# Reading a nanobody interface, mutation by mutation

A protein surface that mixes greasy and charged side chains makes two demands of a binder: cover the hydrocarbon, and leave the charges either wet or paired. This site posed that problem on a beta-lactamase hydrolase domain-containing protein from Stutzerimonas nitrititolerans, where a helix bearing both kinds of residue lay near a strand and its flanking loops. The binder was a nanobody. All structures and effects described here came from computation, not experiment.

Target sequence: MDIPIVRHDDAFATTGQLCLHDLDRVVAAGFRSILCNRPDGEGGAEQPGSEALSVRAEQLGLAFAYLPIPSVDVGEDEVRAFARVLELLPKPVLAFCRTGRRSSRLHERYLADFTSYAAPRVQESAC

Starting nanobody: QVQLQESGGGLVQPGGSLRLSCAASGSISDMLLLGWYRQAPGKQREQVATIIGSGSALYADSVKGRFTISRDNAKNTVYLQMNSLKPEDTAVYYCNAEDWRGGEPSYESWGQGTQVTVSS

A model of the two together, with the target as the first chain:
């Protein structure tokens, strides 16, 4: 893959746009699921369609979810949908959009809003 | 919020098959999640099979290879094909749909359940 993978924790990583030929490498890297956050058609004819990626992922034994997020300014409903989908997908999950930024923002919001996995708490009071 | 109605439950011998249907009162094509859950007496409700949007179907480990979830968007219906049934599959089976956005009174719709009993 030409675009680096950013690992956020043991269960979740992000990257930029995946192409069909990248999916073999996604399997080899140990991911069990792909989460597509890039809306179909956003990049025009050169953007691989989510359906084509889903078909290839299934052939390789990867779970695939399509959850389109049009901007980094993610809403409450989008974060809730992300939380539900992330809970169901086999881990580790590789999420992508054009550059990975939207996928990363979703995960940041999920950790902040849905503390189902414990995050470091806010600074303790000084002694 | 769509209304969901399950059918197809019943009594079956071990090794038998049943097909559950879940008819929705409206479109299911744009739902975030469509799925089947089950609850046996004295147990917590557990996920059986879930379709995530237009993506993969995911199954509980206990039913993989035996159960198949599917949908017919034209009929607004979700199916659960259950093969090689075991006594452990005995439960009330519930259909579930979850919207992408908030719906009144909630994101989720549930059916009333259909009983599946597997006994010799």

Residues are numbered sequentially along each chain, not by an antibody scheme. Mutations always refer to the binder, and each design was built on and compared with the incumbent, the best design up to that point.

## L33I and D99S

In CDR1, L33 rested against the target's R84 and L88, while the backbone of D99 in CDR3 hydrogen-bonded to target R80. Together, L33I and D99S were predicted to be strongly affinity-reducing, and the starting design remained the incumbent.

I33 kept both of leucine's partners, but S99 had no steady contact, and the binder's W100 also lost its backbone bond to R80. This suggested a disturbed CDR3, although the two mutations were not separated.

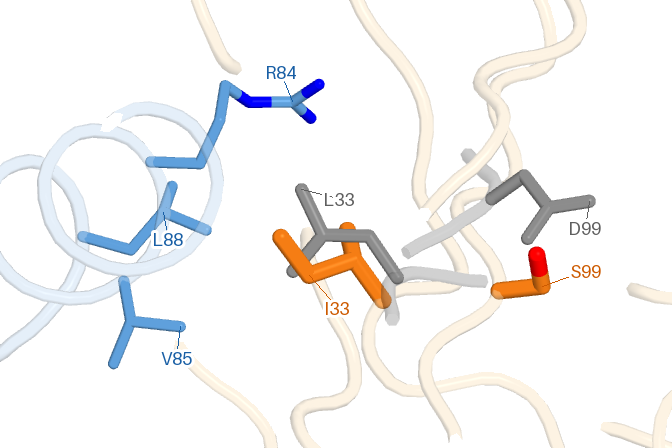
L33I and D99S with target R84, V85 and L88; in the close-ups, old side chains are gray, new ones orange and target residues blue. In every panel, a dashed line is a polar contact in that particular model; the text goes by what most predictions agree on, which may be fewer bonds.

## G53A

G53 in CDR2 had no steady contact with the target. With G53A, the predicted association improved, and this design became the incumbent.

A53 made no steady contact either, but the pose shifted. The binder's S56 gave up its hydrogen bonds to target F64 and settled against A65, while binder S54 gained packing and a hydrogen bond at target Y66. Alanine allows fewer backbone conformations than glycine, so it may have steadied the loop in a better position along the strand.

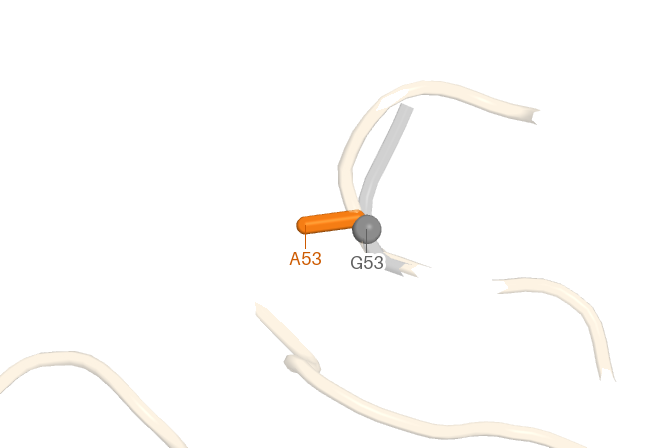
G53A, with the old binder laid onto the new pose and no target residue near enough to draw.

## G102L

G102 in CDR3 only grazed the target's D77. In the G102L variant, the binder's modelled hold was weaker, and the mutation was dropped.

The leucine found no steady partner. The pose shifted, adding some contacts but pulling binder Q47 and T50 off target L88. A bulky, nonpolar side chain probably had little to offer beside an acidic part of the helix.

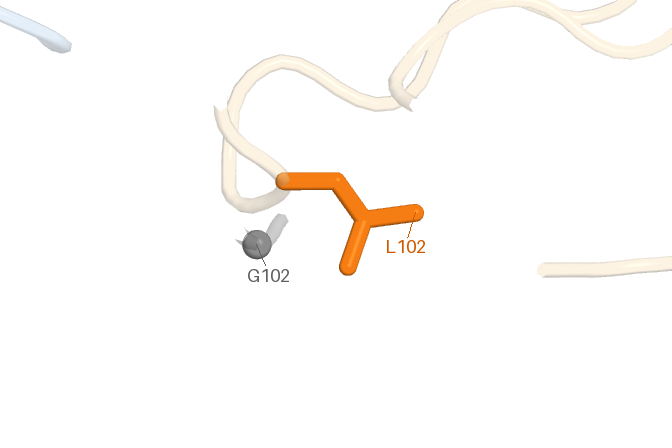
G102L, with no target residue near enough to draw.

## S56F and E98Y

S56 in CDR2 touched target A65 and hydrogen-bonded to the backbone of Y66. E98 in CDR3 formed salt bridges with target R80 and R84. The pairing of S56F and E98Y was computed to be affinity-reducing and was not kept.

In a different pose, F56 lay against target L62 and A63, and Y98 against A81 and R84. Both rings found surfaces to cover, but at the expense of polar bonds. Either mutation could have caused the decline.

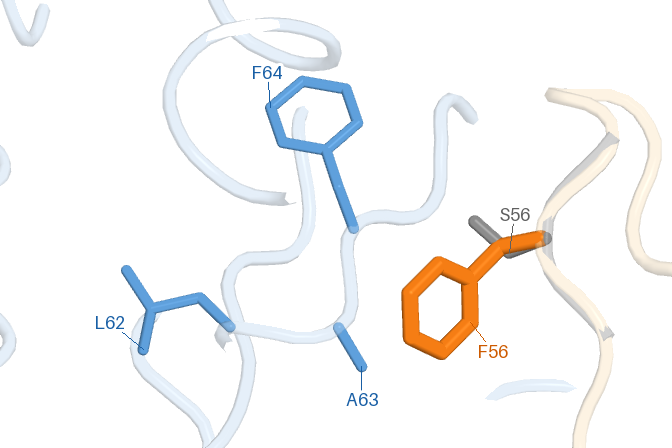
S56F with target L62, A63 and F64, the old binder laid onto the new pose.

## W100F

W100 in CDR3 leaned on target D77 and A81, and its backbone hydrogen-bonded to R80. With W100F, the predicted association seemed to hold, and the incumbent stayed in place.

The smaller ring only brushed those three residues, and binder L33 lost touch with target L88. The thinner contacts did not explain the even result, but tryptophan itself appeared dispensable when another aromatic replaced it.

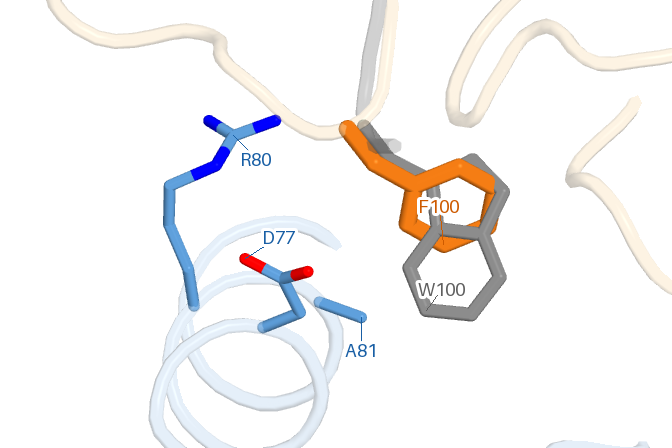
W100F with target D77, R80 and A81.

## I52W

I52 in CDR2 nestled against the target's V85. In the I52W variant, the predicted hold was far weaker, and the design was discarded.

No reliable pose emerged, so new contacts could not be read. Isoleucine is a compact partner for valine, and the much larger indole probably did not fit between the target's helix and strand.

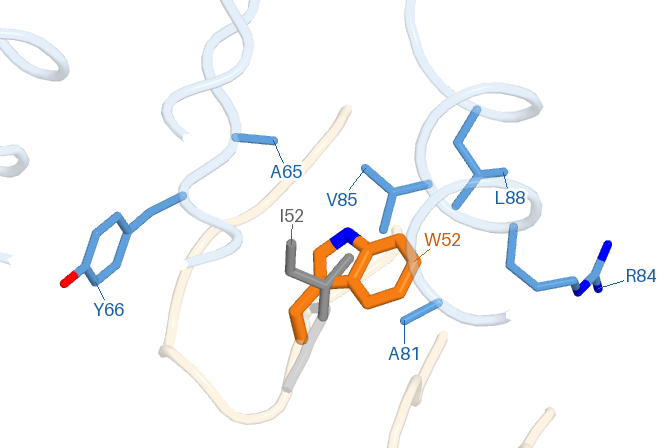
I52W laid onto the earlier pose, with target A65, Y66, A81, R84, V85 and L88.

## S54G

The binder's S54 touched target Y66 and hydrogen-bonded to its backbone. S54G was predicted to be roughly affinity-neutral and did not displace the incumbent.

G54 made only glancing contacts, but the pose shifted, and binder A53 and S56 formed backbone-to-backbone hydrogen bonds with target Y66 and F64, respectively. The main chain seemed able to make up for the missing hydroxyl.

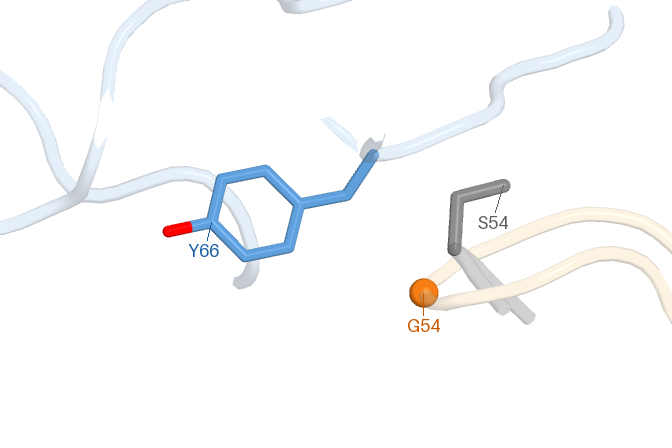
S54G with target Y66, the old binder laid onto the new pose.

## S56R and G102A

S56 lay along the target's strand at A65 and Y66, while G102 skimmed target D77. With S56R and G102A, the modelled association deteriorated sharply, and neither was retained.

The complex could not be placed with confidence. A long arginine might have crowded the strand, or alanine might have restricted the CDR3 turn; this design could not distinguish the two.

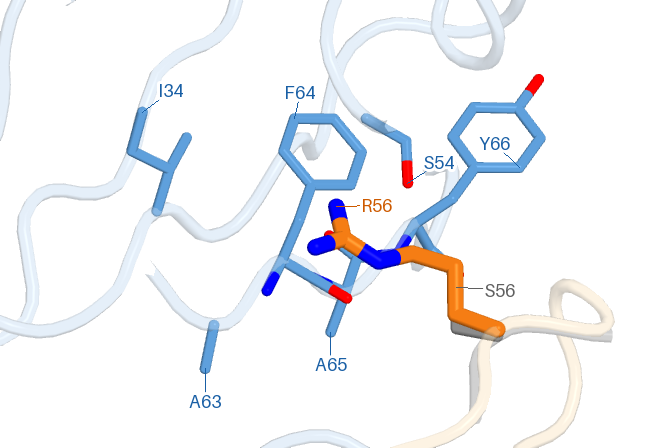
S56R laid onto the earlier pose, with nearby target residues including F64, A65 and Y66.

## L33Y and W100I

L33 covered target R84 and L88, and W100 met D77, R80 and A81. In the variant carrying L33Y and W100I, the expected hold was much weaker, leaving the incumbent unchanged.

The pose moved. Y33 hydrogen-bonded to R84 but no longer covered L88, I100 barely reached D77, and binder D99 lost its backbone bond to R80. New polar contacts apparently failed to compensate for the packing lost at both positions.

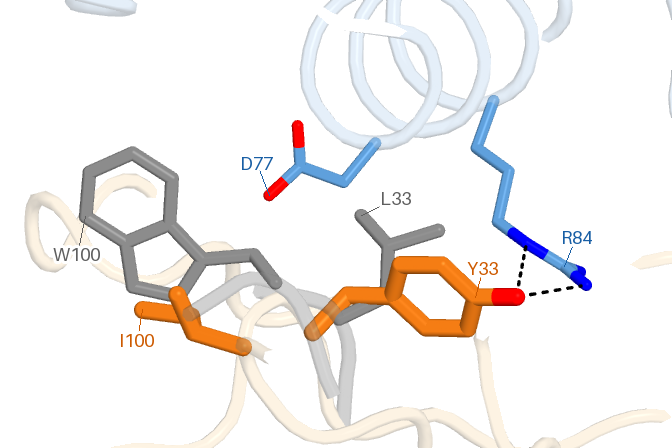
L33Y and W100I with target D77 and R84, the old binder laid onto the new pose.

## T50A and A57L

In CDR2, T50 sat against target L88, and A57 lightly touched target F64. T50A with A57L was predicted to be strongly affinity-reducing and was set aside.

A50 scarcely reached L88, L57 found no steady partner, and in the shifted pose binder L33 also left L88. Uncovering that leucine was a plausible cost, though A57L may have contributed.

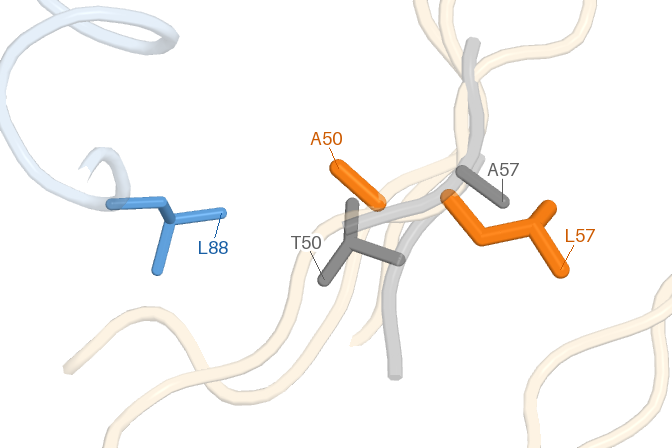
T50A and A57L with target L88.

## L32Y, L33R, E104T and E108Q

In CDR1, L32 touched target A81 and R84, and L33 touched R84 and L88. In CDR3, E104 had no steady partner, while E108 formed a salt bridge with R84. With L32Y, L33R, E104T and E108Q, the computed association deteriorated greatly, and all four were dropped.

There was no dependable pose. Adding a positive charge near the target's R84 while neutralizing its salt-bridge partner could have been unfavorable, but no single mutation could be blamed.

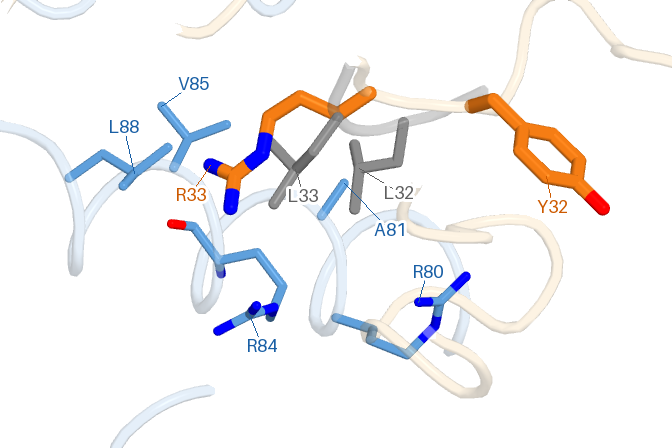
L32Y and L33R laid onto the earlier pose, with target R80, A81, R84, V85 and L88.

## W100N

The incumbent's W100 still rested on target D77 and A81, with its backbone bonded to R80. In the W100N variant, the predicted hold was far weaker, so tryptophan stayed.

N100 retained only a faint contact with D77, and as the pose shifted, binder L33 and T50 came away from target L88. Since phenylalanine had been tolerated, the position appeared to need a broad, nonpolar face that a small amide could not supply.

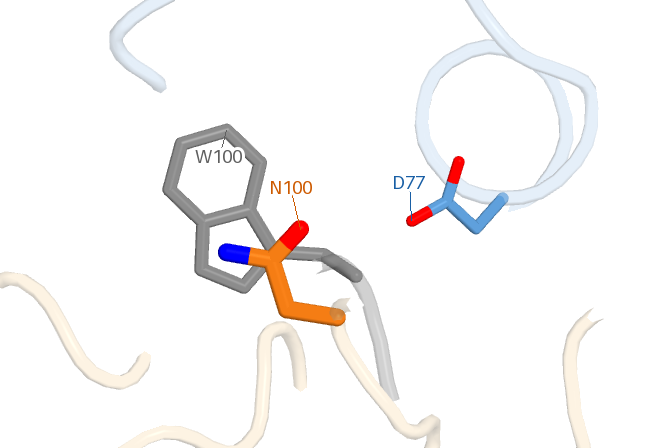
W100N with target D77, the old binder laid onto the new pose.

## L33I, S54G, E98Y and W100F

On the binder, L33 touched target R84 and L88, S54 bonded to Y66, E98 bridged R80 and R84, and W100 rested on D77 and A81. The combination of L33I, S54G, E98Y and W100F was predicted to be affinity-enhancing and became the incumbent.

In a shifted pose, I33 kept leucine's partners, and the backbone of G54 hydrogen-bonded to the target's own S54. Y98 covered A81 and R84, while F100 reached L67, D77, E78 and A81. The binder's L32 gained target L67 and V85, and framework Y37 bonded to R84.

Wider packing may have outweighed the lost salt bridges. Two of these mutations had been neutral alone and two had appeared in losing pairs, so the gain could be assigned only to the set.

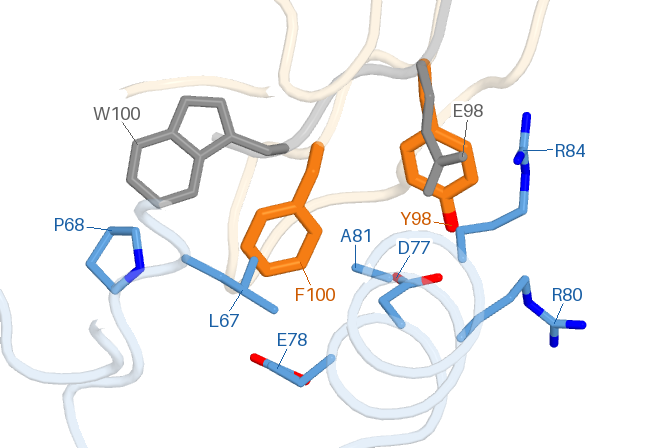
W100F and E98Y with target residues including L67, D77, E78, A81 and R84, the old binder laid onto the new pose.

## M31S and L58N

M31 in CDR1 had no steady contact, whereas L58 in CDR2 lay across target L88, L89 and P90. With M31S and L58N, the predicted association deteriorated severely, and both were rejected.

No trustworthy pose was found. Putting a polar amide against three nonpolar residues was the likelier cause, although M31 might have supported the shape of its loop.

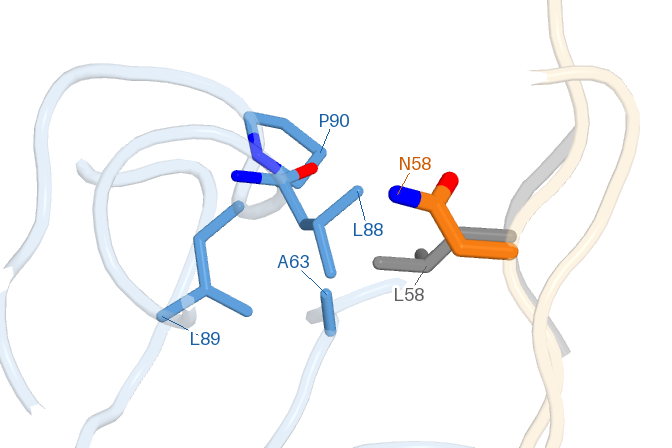
L58N laid onto the earlier pose, with target A63, L88, L89 and P90.

## G102S and E108D

G102 now just brushed target E78, and E108 formed a salt bridge with target R84. In the variant with G102S and E108D, the modelled hold was stronger, making it the incumbent.

The shorter D108 preserved the salt bridge. S102 touched target P70 and hydrogen-bonded to E78, as did the backbone of binder G103, while binder S56 gained a bond to target E58. A small hydrogen-bond donor plausibly suited this acidic spot better than leucine had, though serine's share of the gain was not isolated.

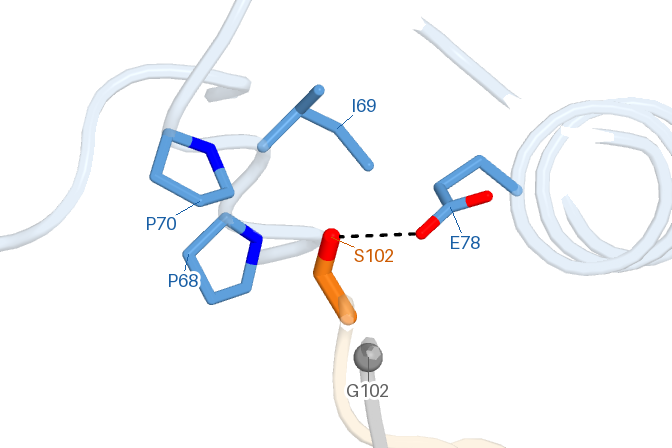
G102S with target P68, I69, P70 and E78.

## F100N

F100 was in contact with target L67, I69, D77, E78 and A81. F100N was computed to be strongly affinity-reducing and was not adopted.

N100 only skimmed L67, D77 and A81. The pose shifted, and binder S102 lost its contacts with target P70 and E78. The ring thus seemed both to cover the target and to position the neighboring stretch of CDR3.

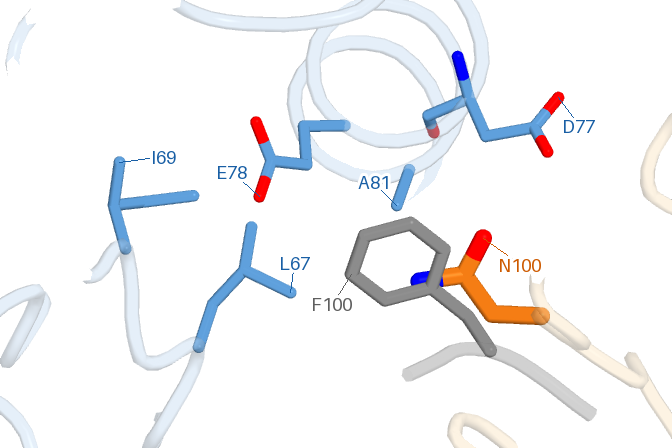
F100N with target L67, I69, D77, E78 and A81.

## L32G, L58I, S102P and G103S

L32 touched target L67, A81 and V85, and L58 covered L88, L89 and P90. S102 met target P70, and both it and G103 hydrogen-bonded to E78. With L32G, L58I, S102P and G103S, the predicted association deteriorated steeply, and the incumbent stood.

G32 and S103 had no steady partners, I58 only grazed leucine's former patch, and P102 barely reached target D77. Proline has neither a hydroxyl nor a backbone NH to offer E78. With packing and hydrogen bonds lost together, the individual costs remained unknown.

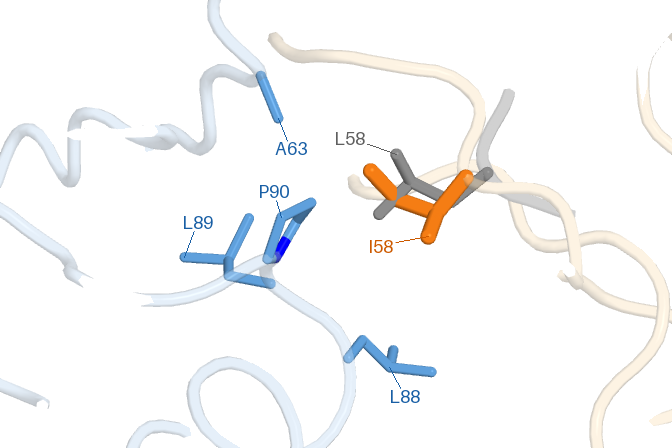
L58I with target A63, L88, L89 and P90.

## The resulting nanobody

The best design carried L33I, G53A, S54G, E98Y, W100F, G102S and E108D. It was predicted to bind far better than the starting nanobody, with a confidently modelled interface.

Final sequence: QVQLQESGGGLVQPGGSLRLSCAASGSISDMLILGWYRQAPGKQREQVATIIAGGSALYADSVKGRFTISRDNAKNTVYLQMNSLKPEDTAVYYCNAYDFRSGEPSYDSWGQGTQVTVSS

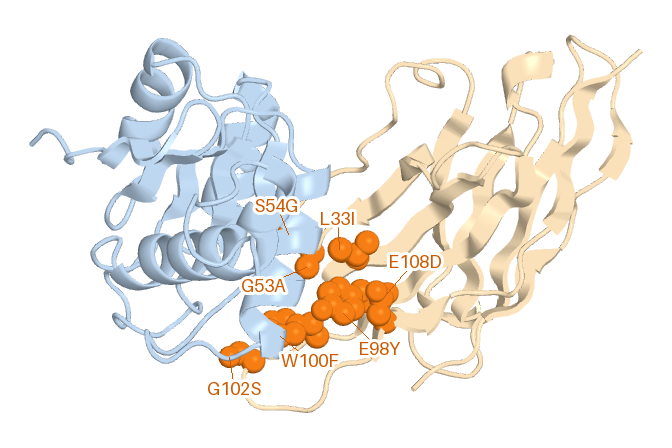
The final complex, with the target pale blue, the binder pale orange and the side chains that differ from the start as orange spheres.

## What this target wants from a binder

The predictions favored aliphatic cover for the target's nonpolar surface: binder L32 over L67, A81 and V85, with I33, I52 and L58 gathered around L88 and its neighbors, helped by Q47 and T50. They also favored an aromatic ring at binder position 100, which as phenylalanine spanned the target's L67 and I69 and the adjacent helix.

Around that core, the preferred design met target R84 with a salt bridge from D108, hydrogen bonds from Y37 and N96, and the ring of Y98. It offered target E78 small donors at positions 102 and 103. Small residues at 53, 54 and 56 accompanied CDR2's hydrogen bonds to the target's Y66, S54 and E58.

The clearest things to avoid, according to single mutations in the models, were tryptophan at binder position 52, asparagine at 100 and leucine at 102. Combined mutations also cautioned, less decisively, against large side chains at 56 and against stripping the nonpolar cover from the target's L88.